# Side-chain changes in a nanobody designed against the amidase RamA

The starting design is a 114-residue nanobody that sits against a helical patch of the (R)-stereoselective amidase RamA from Desulfobacteraceae. Every structure and outcome described here comes from computation, with nothing measured.

Target sequence, possibly one domain of the protein: MKPVTLCLAIVTCLCNRFKDNLNACCDIISTAARKGADMVIFPEMTLTGYGTDHRFSKQVPPMDSQVIQTFARLSDQLNLAILIGLAETINERIYGSHLVFIPHTPYGKYQKLHIAPNEQGIFTPGTRIPVFAHGGVKFGIQLCYDAHFPELSTAMALQGADLIVLPHASPRGNQQDKFTSWMRHLPARAFDNGVFVAAVNQTGDNGAGLEFPGLSVVIGPDGKLISRSLPKNNHLHVVTLDPKQLAHVRSHRMRYFLPHRRKDLFPIIG

Starting nanobody: QVQLQESGGGLVQAGGSLRLSCAASGSSDRPIFMGWYRQAPGKQREFVAISVGGDNFEAGSVKGRFTISRDNAKNTVYLQMNSLEPEDTAVYYCNVVNPSGDYWGQGTQVTVSA

Predicted starting complex, target first:
Amino acid sequence: MKPVTLCLAIVTCLCNRFKDNLNACCDIISTAARKGADMVIFPEMTLTGYGTDHRFSKQVPPMDSQVIQTFARLSDQLNLAILIGLAETINERIYGSHLVFIPHTPYGKYQKLHIAPNEQGIFTPGTRIPVFAHGGVKFGIQLCYDAHFPELSTAMALQGADLIVLPHASPRGNQQDKFTSWMRHLPARAFDNGVFVAAVNQTGDNGAGLEFPGLSVVIGPDGKLISRSLPKNNHLHVVTLDPKQLAHVRSHRMRYFLPHRRKDLFPIIG
Amino acid sequence: QVQLQESGGGLVQAGGSLRLSCAASGSSDRPIFMGWYRQAPGKQREFVAISVGGDNFEAGSVKGRFTISRDNAKNTVYLQMNSLEPEDTAVYYCNVVNPSGDYWGQGTQVTVSA
Repeated sequence: MKPVTLCLAIVTCLCNRFKDNLNACCDIISTAARKGADMVIFPEMTLTGYGTDHRFSKQVPPMDSQVIQTFARLSDQLNLAILIGLAETINERIYGSHLVFIPHTPYGKYQKLHIAPNEQGIFTPGTRIPVFAHGGVKFGIQLCYDAHFPELSTAMALQGADLIVLPHASPRGNQQDKFTSWMRHLPARAFDNGVFVAAVNQTGDNGAGLEFPGLSVVIGPDGKLISRSLPKNNHLHVVTLDPKQLAHVRSHRMRYFLPHRRKDLFPIIG
Repeated sequence: QVQLQESGGGLVQAGGSLRLSCAASGSSDRPIFMGWYRQAPGKQREFVAISVGGDNFEAGSVKGRFTISRDNAKNTVYLQMNSLEPEDTAVYYCNVVNPSGDYWGQGTQVTVSA
């Protein structure tokens, strides 16, 4: 594994403003490439914005092959992995999806597995636990509410994830409240599994009655905070992950826990 | 419906220069990106340069010799090609992407003689 540079996009995501969001995301992608990022990570439901009511659900577009081709070409041409969220309609069902574009690779996706109670009238849960690879780093994606279910992080780590990325669309509260809330559980996901954790939220007014506290955090495989950003406005939080931190944790006979699991009692994954 | 007008191709001796131009019309949407691709005989179409978000990126094979630029007021993208080599001989295609679609020019021939 060589060093990997993340660009965590703390950005406003306007509800039901797909064209505006698409343009803004492409500008951010170009900036991330200029800053030397290996991966740019957008919040949960960036392209469609976030909504949980009937007005939002009526405006969720079907997946557009033009959008897929646009991001795939940007990924290839800029040599940049692009992780970007949207709500999508498939066979009359709506999913909270995070698309994964990796240079010279067919695109992937993660569909949110744990639908929050306020979302259950709209969204269908996904059924797969994928792990992706770019630049010698394996990573999983979890969306907001998913992070509260520790077994998901372990399942991804057992598939070889080095990094768990956590895009959020978490409204209300101030930045310090949200940071305190994230520091309650995210360090444990990293520590228990010997993986990096990187989380990012939307920021600002979505134009539809929600205000988001903008923040991002990066946590090491030892469970310690590496870096945080709590900006007032849109911001690109750039962090380089040091592979020596991962190697140090995973070489520890006592403090790397995954090899010591009682798989006979807790068969989370095949 | 976006319409693309390419110009500036032709025949040039090795070491020479050409400037390609592509003007986009027929839509009020701002392009997401504008760029240049090329296809040599018997080869696949390949990326040359792209202008996106106020930034310009050239493929490694042409970096330092080719420069993309963009005039947003005219919805026009340019490719300045310097130090041309016979291996640069190809049909050069303008590409414009906006939220409504992915549009390609009909191509302009560039021929570099030894």

Residues are numbered sequentially along each chain, without an antibody scheme. In CDR1, Asp29 and Arg30 form salt bridges with target Lys19 and Asp27, respectively. Binder Ile32 rests on target Leu22 and Cys26, and binder Phe33 on target Arg73 and Leu74. Framework residues Tyr37 and Phe47 meet target Gln77.

In CDR2, Val52, Asp55 and Phe57 gather around target Ser30, with Asp55 also pairing with target Arg34. CDR3 places Pro99 against target Lys19, while its Asn95 and Asp102 engage target Arg73. Each mutant is compared with the parent, meaning the best design so far.

## F57L

Phe57 in CDR2 lies against target Ser30, Ala33 and Leu78. Changing it to leucine is predicted to destabilize the complex severely, so the parent stays. The mutant cannot be placed on the target with confidence, leaving no new contacts to examine. Leucine is also hydrophobic, so the loss may reflect a need for the ring's broad, flat surface.

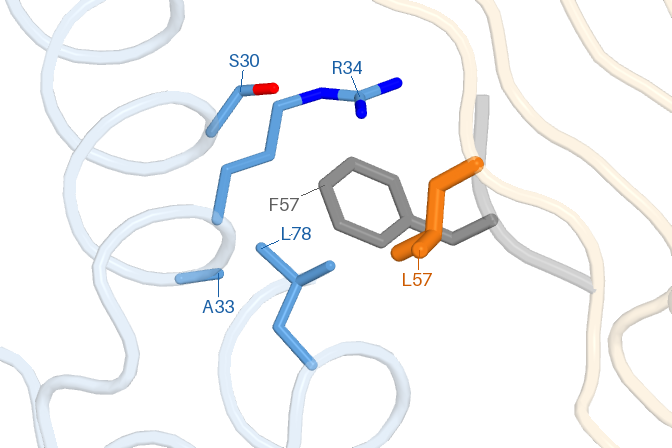
F57L near target Ser30, Ala33, Arg34 and Leu78, with the old side chain in gray, the new one in orange and target residues in blue. These views use one predicted model apiece and draw its polar contacts as dashes; only those that persist from model to model count as bonds in the text.

## S100R

Arginine replaces Ser100, a CDR3 residue that only grazes target Lys19. The mutant scores about level with the parent and is not kept. Arg100 is just as marginal a neighbor of that lysine, and binder Val52 loses its packing against target Cys26. The long side chain probably finds room in solvent, where it adds little.

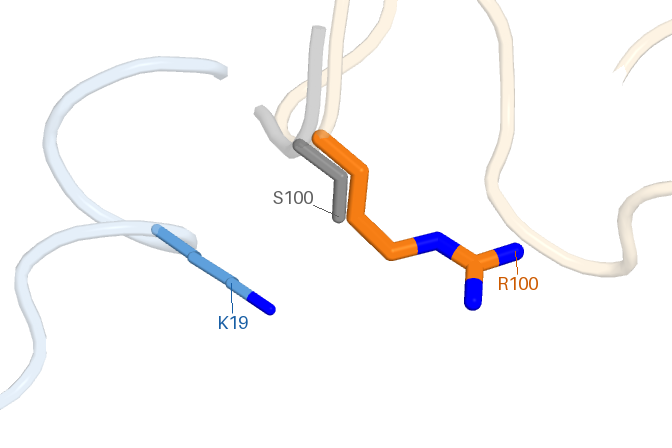
S100R beside target Lys19.

## G53L

Gly53 in CDR2, in faint contact with target Asp27 and Ser30, becomes leucine. The calculation strongly disfavors this change, and it is dropped. No reliable pose emerges. A plausible reading is that a bulky, branched side chain does not fit between the loop and the target helix.

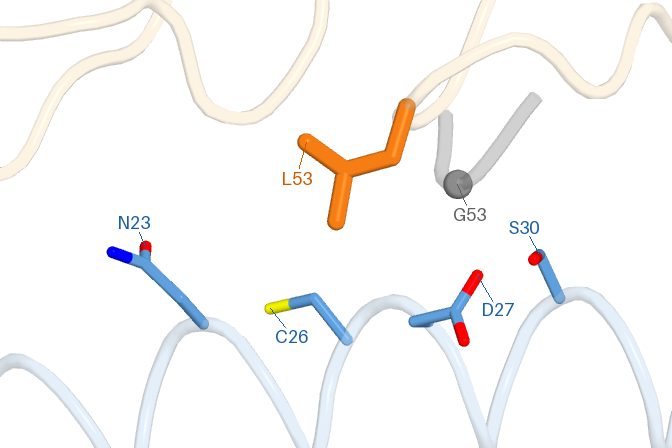
G53L with target Asn23, Cys26, Asp27 and Ser30.

## P99A

Pro99 in CDR3 rests against target Lys19 and is changed to alanine. The predicted effect is positive, and this mutant becomes the parent. Ala99 keeps the lysine contact, while packing is lost between binder Val52 and target Cys26 and between binder Phe57 and target Ser30. These contacts do not explain the gain, though removing proline's ring may let the backbone settle more comfortably.

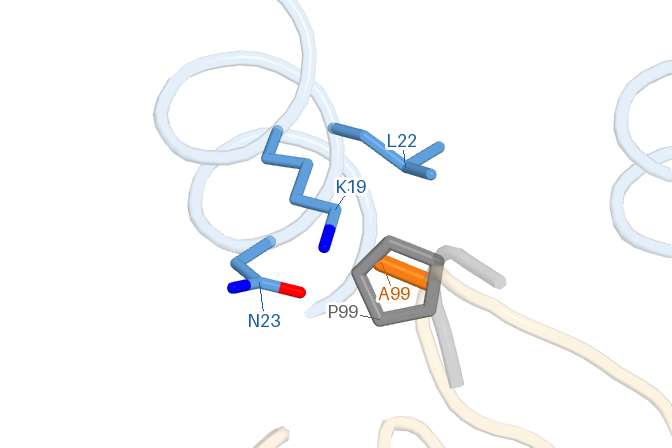
P99A with target Lys19, Leu22 and Asn23.

## D29E

Asp29 in CDR1 forms a salt bridge with target Lys19. With glutamate in its place, the mutant scores above the parent, so D29E is carried forward with P99A. The salt bridge persists, and binder Tyr37 gains a hydrogen bond to target Arg73. Glutamate carries the same charge on a longer arm, which may let it reach the lysine with less strain.

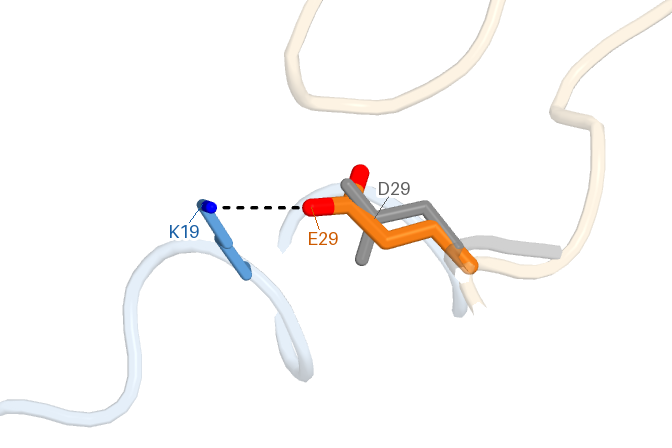
D29E beside target Lys19.

## D102N

Asp102 in CDR3, a salt-bridge partner of target Arg73, becomes asparagine. The predicted effect is roughly neutral, and the parent keeps its aspartate. Asn102 meets the same arginine through a hydrogen bond, suggesting that an uncharged polar group of similar shape can stand in for the acid here.

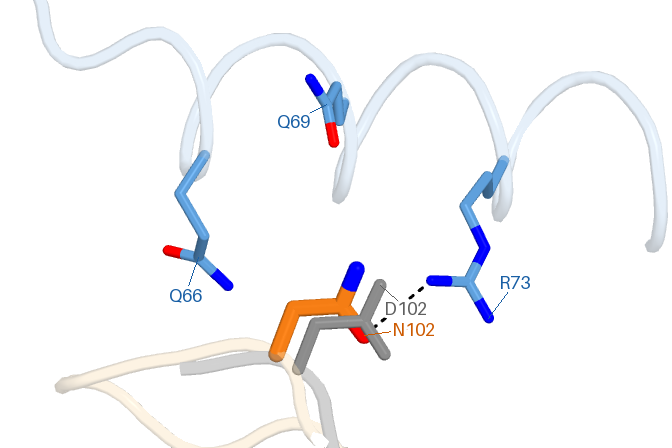
D102N with target Gln66, Gln69 and Arg73.

## E29Y

Tyrosine replaces binder Glu29, whose carboxylate pairs with target Lys19. This change is computed to be highly unfavorable, and glutamate stays. Tyr29 offers the lysine a hydrogen bond in place of the salt bridge, and binder Ser100 loses its own hydrogen bond to that residue. The negative charge probably matters at this position, although the ring's bulk could also contribute.

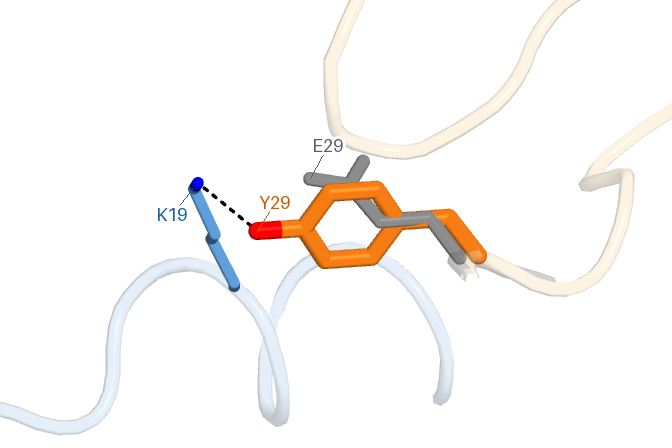
E29Y beside target Lys19.

## I50V

Ile50 in CDR2 lightly brushes target Leu74, Gln77 and Leu78. Shortening it to valine is disfavored by the calculation, so the parent is unchanged. Val50 does pack against target Gln77, and the contacts alone do not account for the decline. Isoleucine's extra carbon may fill space near the target leucines or support neighboring binder side chains.

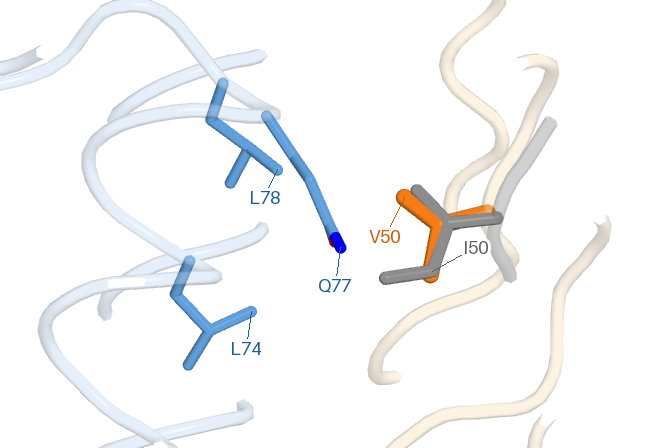
I50V with target Leu74, Gln77 and Leu78.

## R30P

Arg30 in CDR1 forms a salt bridge with target Asp27 and a hydrogen bond to the backbone of target Asn23. The proline mutant scores below the parent and is set aside. Pro30 makes no consistent contact with the target. Losing those polar links is the likely cost, and proline may also restrict the loop's shape.

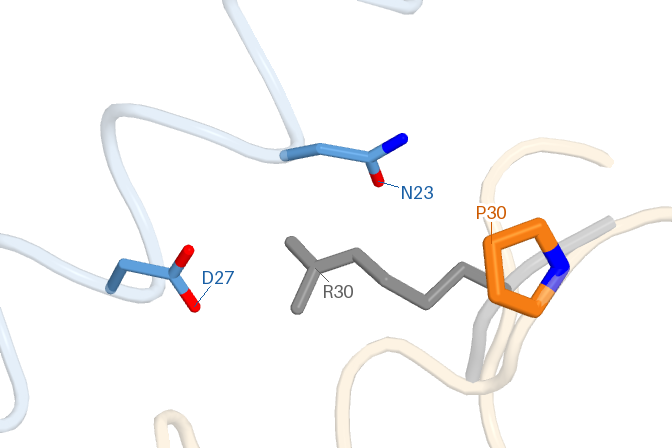
R30P with target Asn23 and Asp27.

## F57V

Binder Phe57, which in the current parent covers target Ala33 and Leu78, becomes valine. The predicted effect is strongly negative, and phenylalanine is retained. Val57 hardly reaches target Gln77 and Leu78. Binder Ile50 gains packing against Gln77, but target Ser30 loses both its packing with binder Val52 and its hydrogen bond with binder Asp55. Together with F57L, this suggests that smaller aliphatic side chains cannot replace the ring, which may help seat the rest of CDR2.

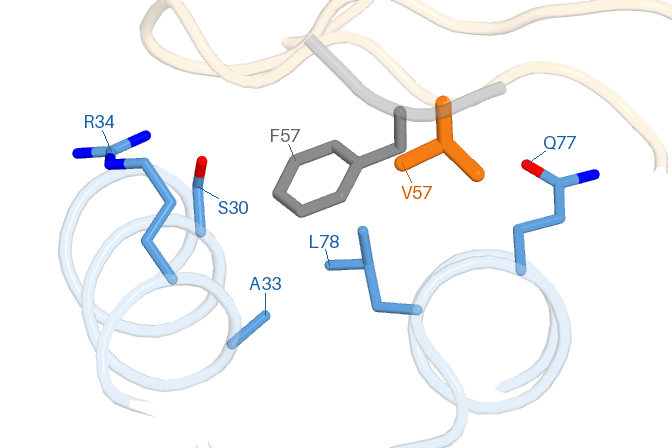
F57V with target Ser30, Ala33, Arg34, Gln77 and Leu78.

## I50R

Arginine takes the place of binder Ile50, at the edge of contact with target Leu74, Gln77 and Leu78. The mutant scores far below the parent and is discarded. Its position on the target is too uncertain to assign contacts. A long, charged side chain is probably hard to bury beside the leucines, and the valine result also points to a close fit for isoleucine.

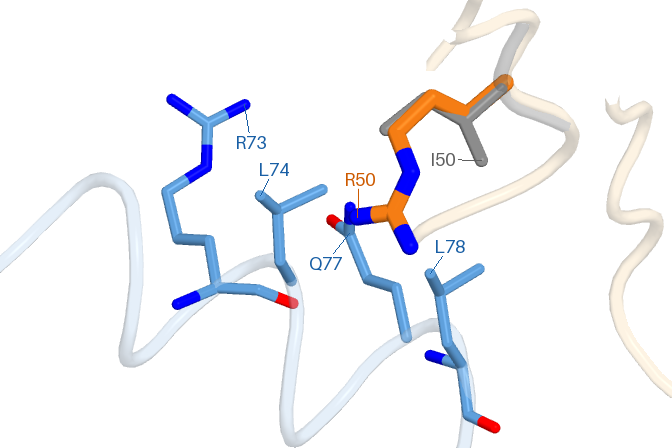
I50R, laid onto the parent's pose, with target Arg73, Leu74, Gln77 and Leu78.

## D102G

Binder Asp102, paired with target Arg73, is changed to glycine. This is computed to be unfavorable, so aspartate remains. Gly102 has only a glancing contact with target Gln66 and no longer engages the arginine. Since asparagine is tolerated, what seems to count is a polar partner for Arg73, whether charged or not.

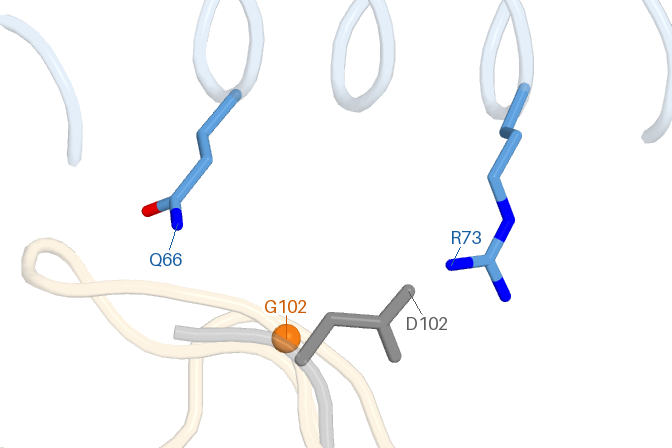
D102G with target Gln66 and Arg73.

## G53A

Alanine replaces binder Gly53, which skims target Asp27 and Ser30. The calculation shows no real preference, and the parent keeps glycine. Ala53 settles against target Asp27 without evident benefit. There appears to be room for a methyl group, which makes size a likelier explanation for the G53L result than a strict need for glycine.

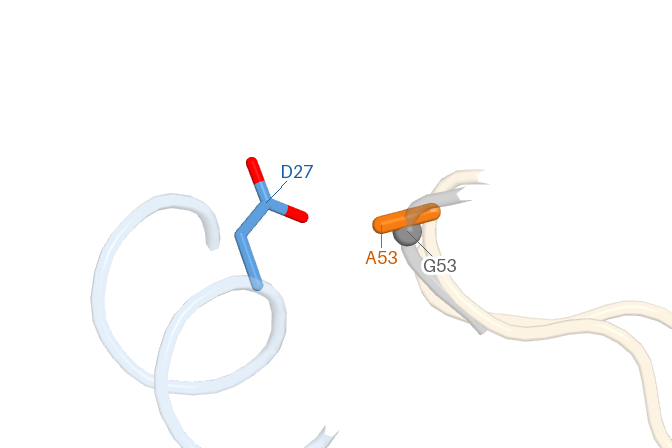
G53A beside target Asp27.

## D55N

Asp55 in CDR2 hydrogen-bonds to target Ser30 and lies along target Arg34, forming a salt bridge with it. The change to asparagine is predicted to stabilize the complex and is kept. Asn55 preserves the serine hydrogen bond and the arginine packing, while a hydrogen bond replaces the salt bridge. Binder Ile50 now packs against target Leu78, and binder Phe57 regains its contact with target Ser30. A neutral amide is easier to withdraw from water than a carboxylate, which may let CDR2 sit more snugly.

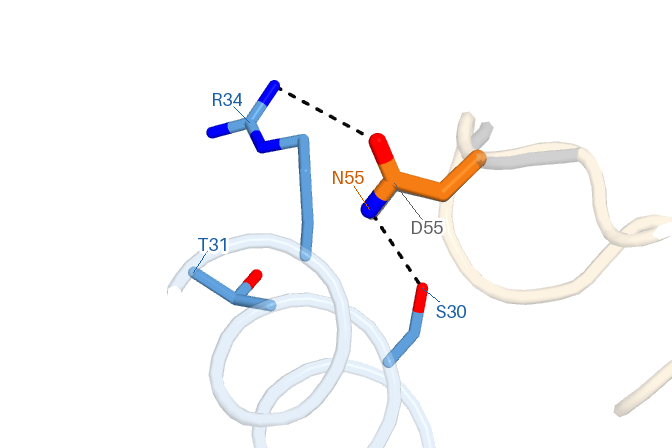
D55N with target Ser30, Thr31 and Arg34.

## D29E/D55N/P99A

The best design overall carries D29E/D55N/P99A. It scores far above the starting nanobody, and its interface is predicted with confidence.

Final sequence: QVQLQESGGGLVQAGGSLRLSCAASGSSERPIFMGWYRQAPGKQREFVAISVGGNNFEAGSVKGRFTISRDNAKNTVYLQMNSLEPEDTAVYYCNVVNASGDYWGQGTQVTVSA

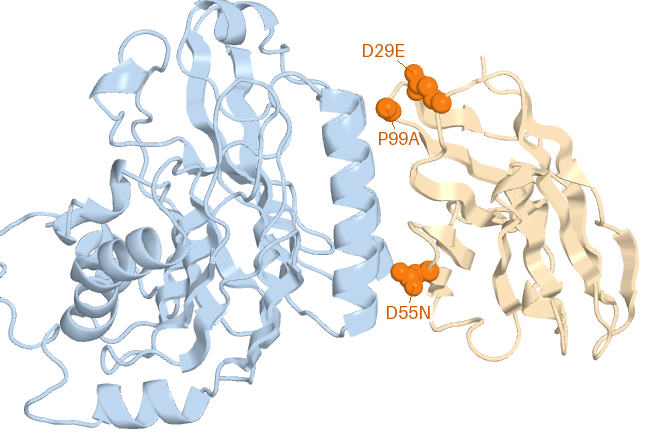
The whole final complex, with the target in pale blue, the binder in pale orange and the side chains that differ from the start as orange spheres.

## What RamA wants from a binder

The predictions favor matched charges in CDR1: an acid at position 29, preferably glutamate, for target Lys19, and arginine at 30 for target Asp27. Other charged target residues accept neutral partners. Asparagine is preferred to aspartate at binder position 55, facing target Ser30 and Arg34, and either serves at 102, facing target Arg73. At binder position 99, alanine is favored over proline.

For packing, the predictions favor an aromatic ring at binder position 57, over target Ala33 and Leu78, and isoleucine at 50. Binder Ile32, Phe33, Phe47 and Val52 supply further nonpolar surface, while Tyr37, Asn95 and Ser100 add hydrogen bonds. Of these supporting residues only Ser100 is varied, with little effect from arginine.

The changes to avoid, by the same predictions, are smaller aliphatic residues at binder position 57, valine or arginine at 50, leucine-sized bulk at 53, tyrosine at 29, proline at 30 and glycine at 102.